# Reading a nanobody interface, substitution by substitution

The target, a bacterial DUF4440 domain-containing protein: MQDLIELENQGWQALTLVGEASKKFYSAVLHDDATIVFSGGIRISGKDKILESLATQPWKSFQIEDPQVISLSENARVFVYKVTAQREGSEPYVAFISSTYVLNNGTWKLILHQQTPL

The starting nanobody: QVQLQESGGGLVQAGGSLRLSCAASGRTFSRYSMGWFRQAPGKEREFVATIGKSGDYTYYTDSVKGRFTISRDNAKNTVYLQMNSLKPDDTAVYYCAASRGDPYQMQNELFVGYWGQGTQVTVSS

A model of the two together, with the target as the first chain:
């Protein structure tokens, strides 16, 4: 449980860095068949398209609240939480998030990521 | 759900001005970041300007900075694009866009949830 909380937190930390840090992190963590689901009927399917969707401006700060891990099996888990994040010079972004990880050859891979903005 | 309808496009001489409007229908317009994108003939659609839910945060693509101004009126459920000092390179179909993401995230059209039908802007030399 704690390793997925740390992994999700590392992803957000990578999103606070300039340059290619977020793309490097998610290139390692995304399952090839990963999907992002976002409000308004948005579905972004596939690792390459998700990497293209990463914003070029980093987050200034983030806070993860109310973490909950749901164990589906030894090889599949869902991390659910609330995030508050802010870019420099913008209003705060608040969303409920679920991230589904599968264990693939000893490595946890993110296969589904959903955000519900508030 | 939100439905978007642009207006105000047309033909204008280089150096001239146009104001685009986008009327939104549906609930909770104030919960959306809004934006304008454009697609020139033979090119991919590109972000032009985005504006946050409050109207306090705006972003522009480099080629329009200082010439275009995005604004919104949440009481009228309308977003505007004031285009000044127009150049032939600004010729495109302009699309209104809405997203539940922040205005920086919506610069990537993959995070745009709702699109208008587009309005043609043609800038003659």
């Amino acid at each position: 449980m704690q390793d997925l909380i740390e992994l999700e937190n590392q992803g957000w930390q990578a999103l606070t860095l300039v340059g290619e840090a977020s793309k490097k992190f998610y290139s390692a963590v995304l399952h090839d068949d990963a999907t992002i689901v976002f409000s308004g009927g948005i579905r972004i399917s596939g690792k390459d398209k998700i990497l293209e969707s990463l914003a070029t401006q980093p987050w200034k700060s983030f806070q993860i609240e109310d973490p909950q891990v749901i164990s589906l099996s030894e090889n599949a888990r869902v991390f659910v939480y609330k995030v508050t994040a802010q870019r420099e010079g913008s209003e705060p972004y608040v969303a409920f998030i679920s991230s589904t990880y599968v264990l693939n050859n000893g490595t946890w891979k993110l296969i589904l990521h959903q955000q519900t903005p508030l | 759900q939100v439905q978007l309808q642009e207006s105000g496009g047309g033909l204008v001489q280089a150096g001239g001005s146009l104001r685009l409007s986008c009327a939104a229908s549906g609930r909770t317009f104030s919960r959306y970041s809004m934006g304008w994108f454009r697609q020139a003939p033979g090119k991919e659609r590109e972000f032009v300007a985005t504006i946050g839910k409050s109207g306090d945060y705006t972003y522009y693509t480099d080629s329009v900075k200082g010439r275009f101004t995005i604004s919104r009126d949440n009481a009228k459920n309308t977003v505007y694009l004031q285009m000044n000092s127009l150049k032939p390179d600004d010729t495109a179909v302009y699309y209104c866009a809405a997203s539940r993401g922040d205005p920086y995230q919506m610069q990537n059209e993959l995070f745009v949830g709702y699109w208008g039908q587009g309005t043609q802007v043609t800038v003659s030399s």

The site includes target strand residues F38, I42, I44 and Y93, helical E52 and S53, and loops containing W59, R87 to P92, and L118. The binder reaches it through CDR2 and CDR3. Numbering is sequential along each chain, without an antibody scheme.

All complexes here are computed models, and all outcomes are predictions rather than measurements. Each design is compared with the parent sequence, the best so far.

## Design 1

Do K53R and Y57R in CDR2, with R100L and Q105Y in CDR3, strengthen or weaken the complex?

They are predicted to weaken it greatly. In the parent, binder K53 and Y57 lie against the target's E91 loop, and R100 hydrogen-bonds to the backbone of target P117 and L118. Leucine's side chain cannot do that, but the variant has no reliable pose, and no single substitution can be blamed.

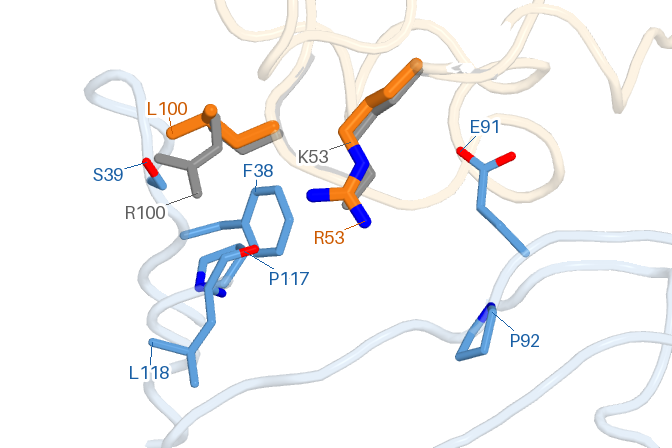
R100L and K53R overlaid on the earlier pose near target P117, L118 and E91, with old side chains gray, new ones orange and target residues blue. Dashes in these pictures mark polar contacts in a single prediction; the discussion ignores those that don't recur across predictions.

## Design 2

How does a variant with Y57R, R100L, D102P and G113A compare with the parent sequence?

Its predicted affinity falls far short. Proline removes the charge that pairs binder D102 with target R87. That is one plausible cost among several, since the model cannot place this variant with confidence.

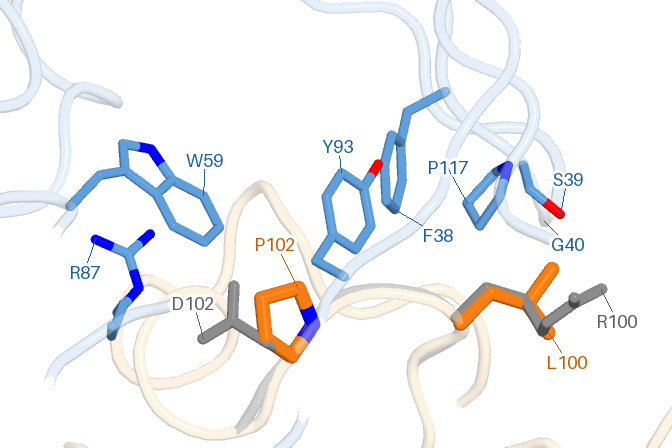
R100L and D102P overlaid on the earlier pose near target S39, R87 and P117.

## Design 3

Is there any binding penalty from N108Q in CDR3?

Yes, a penalty is predicted. Binder N108 only grazes target E52 and S53. Glutamine keeps the amide and adds a methylene, yet the pose becomes uncertain. The contacts do not explain why.

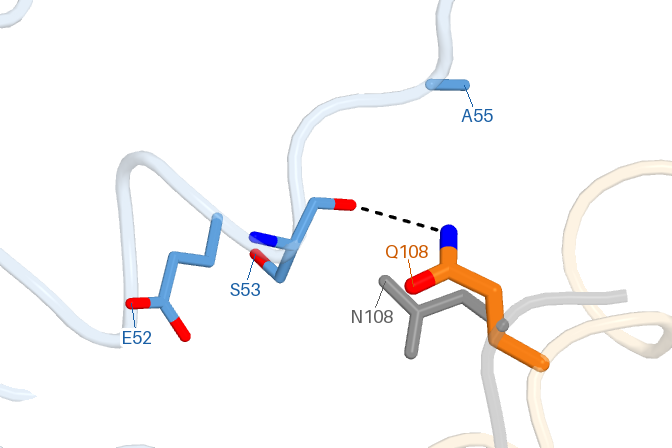
N108Q beside target E52, S53 and A55.

## Design 4

Would Q105D and F111L, both in CDR3, strengthen the binder's grip?

Yes, the modelled grip tightens, and this becomes the parent sequence. Binder Q105 only brushed target F38 and R87, whereas D105 forms a salt bridge with R87. Binder D102 also gains contacts with target W59 and S90. L111 keeps target F38 but gives up phenylalanine's packing against I44 and S53. A second carboxylate at the arginine plausibly helps, though the substitutions are not separated here.

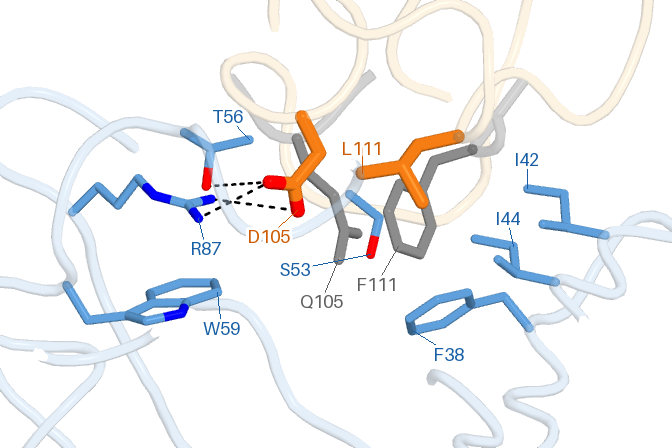
F111L and Q105D with target F38, I44, S53 and R87.

## Design 5

Would a variant with Y104S and D105S be preferred for engaging the target?

No, the parent is predicted to bind far better. Binder Y104 rests against target Q57 and R87, while D105 pairs with R87. Serines offer neither a broad ring nor a charge, which may explain why no dependable pose emerges.

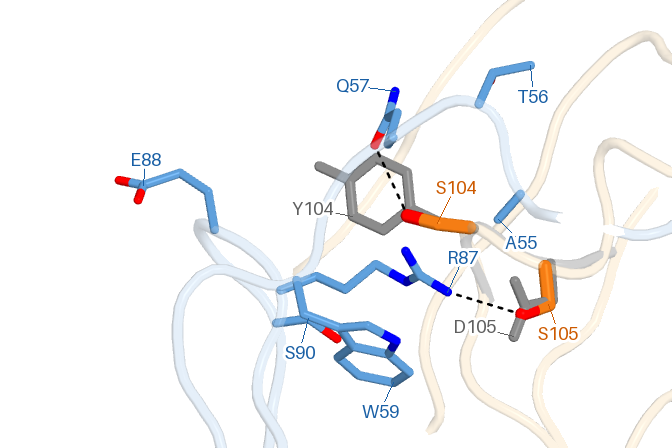
Y104S and D105S near target Q57, W59 and R87.

## Design 6

Does N108K strengthen or weaken the complex?

It weakens the predicted complex. Binder N108 now hydrogen-bonds to the backbone of target E52. Lysine keeps that bond, reaches the backbone of target L54 and lies against S53. These extra contacts do not account for the loss.

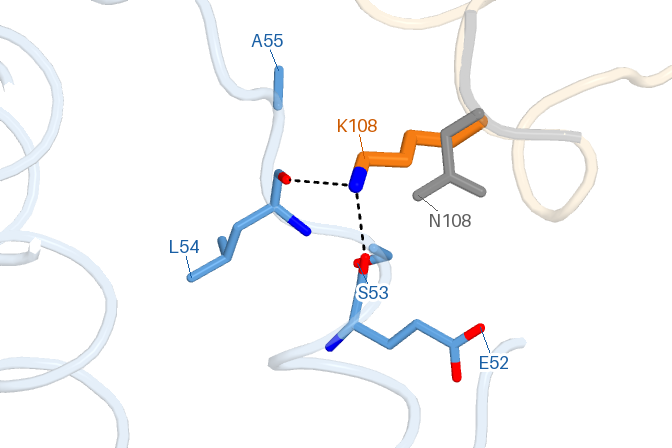
N108K with target E52, S53 and L54.

## Design 7

How does D102G compare with the parent sequence in affinity?

It is expected to fall far below it. Binder D102 pairs with target R87, hydrogen-bonds to S90 and touches W59. Glycine removes that side chain and loosens the backbone, and the pose becomes unreliable. This lone substitution suggests that the aspartate anchors CDR3.

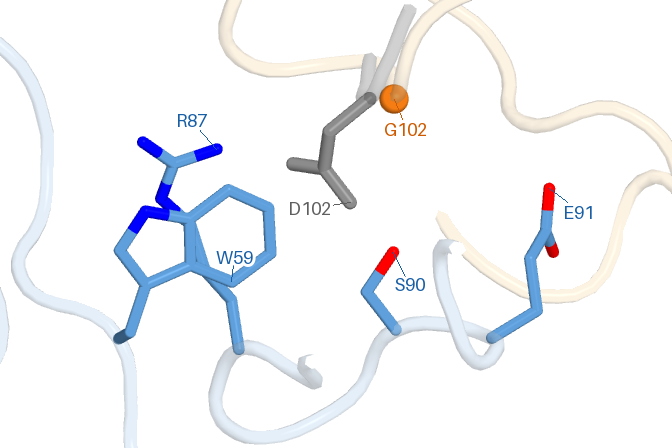
D102G overlaid on the earlier pose near target W59, R87 and S90.

## Design 8

Do K53R and V112I carry any binding penalty?

No, the prediction is a gain, and both are carried forward. Binder R53 keeps lysine's packing and backbone hydrogen bond with target E91, adding a salt bridge to it and a hydrogen bond to the P92 backbone. Binder S54 also bonds to E91, and Y104 gains target A55 and T56. Binder 112 skims target I42 either way, so arginine's longer reach is the likelier, though unproven, cause.

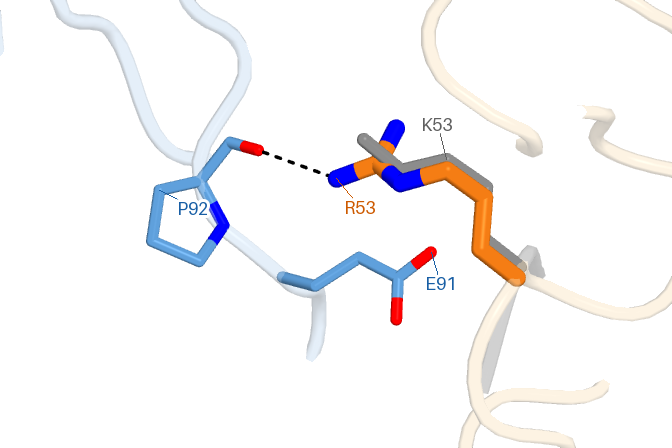
K53R with target E91 and P92.

## Design 9

Would R100L and E109P strengthen the grip?

No, they weaken it in the prediction. Binder L100 still touches target P117 but loses arginine's contact with S39 and its hydrogen bond to the L118 backbone. Binder Y104 also loses its bond to the target Q57 backbone. Binder 109 makes no lasting contact in either form, so losing arginine is the more apparent cost, although proline could affect the loop.

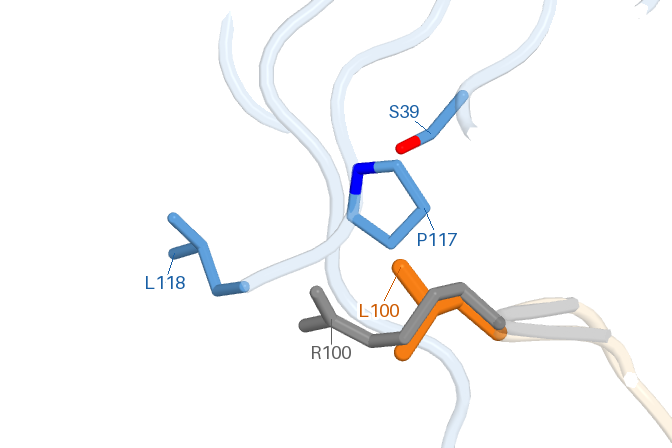
R100L with target S39, P117 and L118.

## Design 10

Would a variant with Y32F in CDR1 and G101L, N108K and E109P in CDR3 be preferred?

Yes, it is predicted to bind better and becomes the parent sequence. Binder G101 hardly reached target Y93, whereas leucine settles against both F38 and Y93, a suitable aromatic surface for a nonpolar side chain. Binder K108 bonds to the backbone of target E52 and L54, while F32 and P109 make no sustained contact. Binder Y104 trades target A55, T56 and its Q57 backbone bond for packing against S90.

Since N108K alone scored worse in design 6, L101 is an attractive explanation, but it is never tested alone.

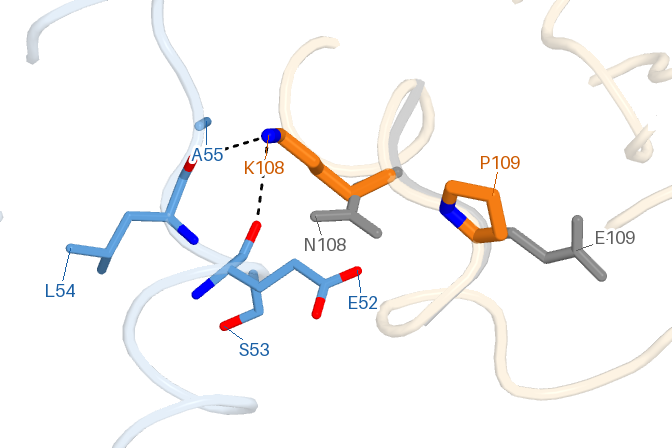
N108K and E109P near target E52, S53 and L54.

## Design 11

Do R53K and Y57N strengthen or weaken the complex?

The model has them weakening it sharply, with no trustworthy pose. Lysine previously lacked arginine's salt bridge to target E91, and asparagine offers less surface than binder Y57 to target G89, S90 and E91. Either change could loosen CDR2.

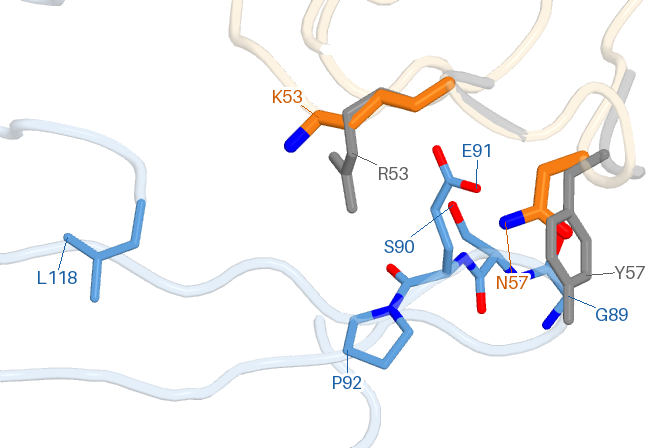
R53K and Y57N overlaid on the earlier pose near target G89 to P92.

## Design 12

How does a variant with Y57F, D102Y, Y104H and L111H compare with the parent sequence?

Its computed affinity is far lower, and its placement is uncertain. Binder 102 loses the charge facing target R87, echoing design 7, while histidine puts a polar ring at binder 111, beside target F38. The individual costs cannot be separated.

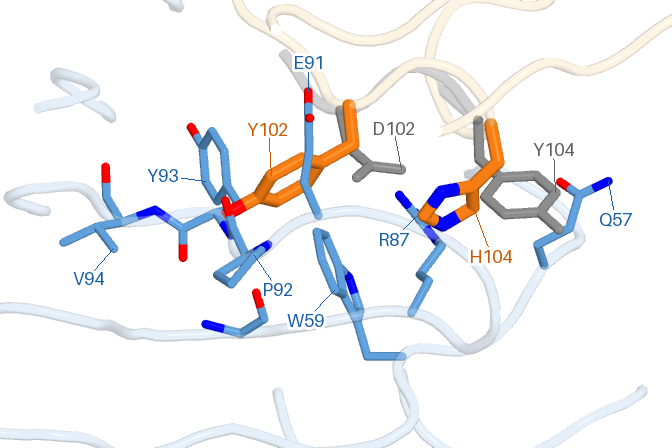
D102Y and Y104H overlaid on the earlier pose near target Q57, W59 and R87.

## Design 13

Is there any binding penalty from L111F?

Yes, a large predicted one. Phenylalanine keeps leucine's contacts with target F38 and S53 and adds I44. Nearby contacts shift, however: binder Y104, K108 and L110 lose their packing against target S90, S53 and E52, respectively, while Y104 gains T56 and L110 gains I44. The larger ring may disturb how CDR3 sits.

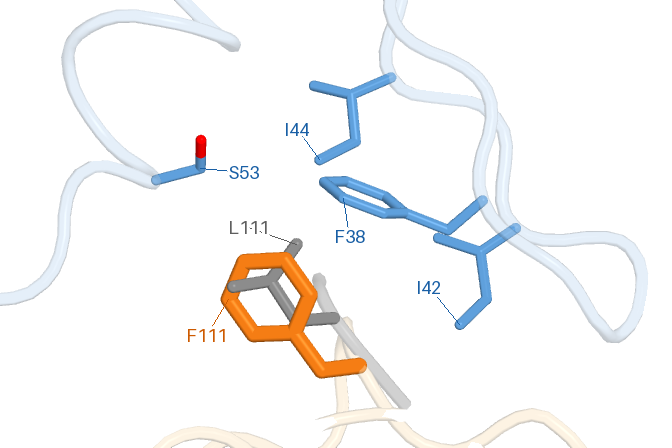
L111F with target F38, I42, I44 and S53.

## Design 14

Would Y59N in CDR2 strengthen the grip?

Yes, predicted binding improves, giving a new parent sequence. Binder Y59 had no persistent target contact, and N59 only brushes target G89. Binder K108 stops packing against target S53. These small changes leave the gain unexplained.

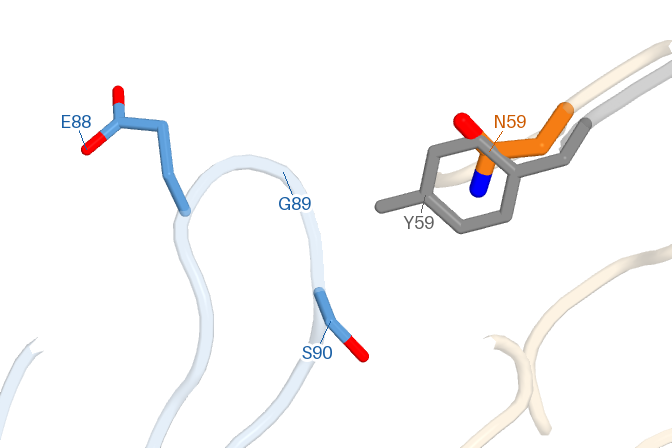
Y59N near target E88, G89 and S90.

## Design 15

Would a variant with R100V and I112F be preferred?

No, the predictions strongly favor the parent. Valine's side chain cannot replace binder R100's hydrogen bond to target L118, and phenylalanine adds bulk near target I42. Without a reliable pose, both remain suspects.

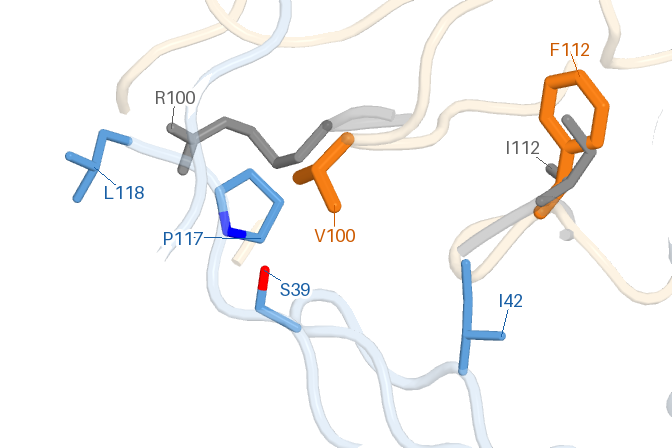
R100V and I112F near target S39, I42, P117 and L118.

## Design 16

Do Y57R, L110P, L111F and G113P strengthen or weaken the complex?

They are expected to weaken it severely, and the pose is unresolved. L111F was already costly alone. The prolines also restrict the CDR3 backbone where binder L110 meets target E52 and G113 skims target G40 and I42, which may add strain.

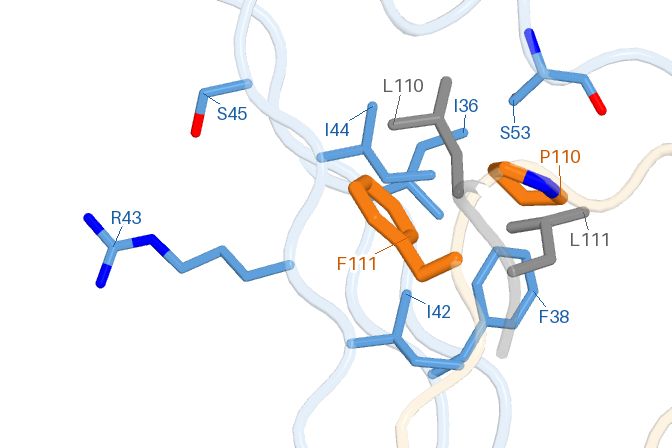
L111F and L110P overlaid on the earlier pose near target F38, I44 and S53.

## Design 17

How does a variant with Y57R, D105W, L110P and G113P compare with the parent sequence?

It falls far short in predicted affinity, again without a convincing pose. Binder 111 stays leucine this time, but tryptophan removes D105's charge pairing with target R87. The prolines and the loss of binder Y57's ring could also contribute.

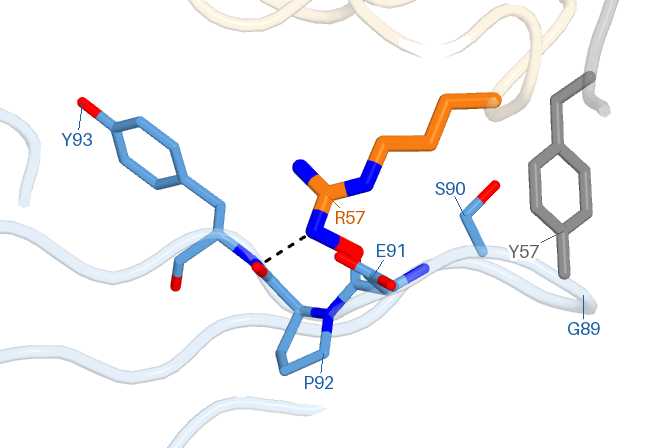
Y57R near target G89, S90 and E91.

## What the predictions favor

The best overall is design 14, with a confidently modelled interface and far better predicted binding than the start. It carries Y32F, K53R, Y59N, G101L, Q105D, N108K, E109P, F111L and V112I.

Its sequence: QVQLQESGGGLVQAGGSLRLSCAASGRTFSRFSMGWFRQAPGKEREFVATIGRSGDYTNYTDSVKGRFTISRDNAKNTVYLQMNSLKPDDTAVYYCAASRLDPYDMQKPLLIGYWGQGTQVTVSS

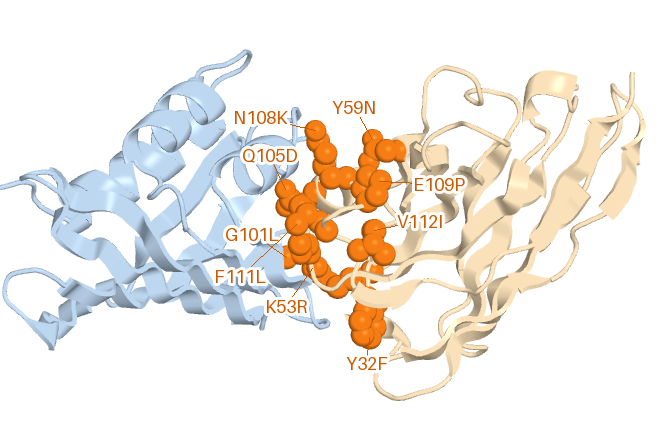
The final complex, with the target pale blue, the binder pale orange and side chains that differ from the start as orange spheres.

The predictions favor acidic side chains at binder 102 and 105 facing target R87, with the clearest evidence for D102. They favor arginine at binder 53 for target E91 and P92, and at 100 for the target L118 backbone. Tyrosines at binder 57 and 104 cover the target's loops, although neither is changed alone.

Around target F38, the favored packing comes from leucines at binder 101 and 111. Asparagine is preferred to tyrosine at binder 59, for unclear reasons, and K108 is favored only in combination.

The models argue against removing the carboxylates, putting aliphatic residues at binder 100 or restoring phenylalanine at 111. Prolines at binder 110 and 113 appear only in poorly ranked combinations. Extra contacts alone are no guide, since both N108K and L111F add some while lowering predicted affinity.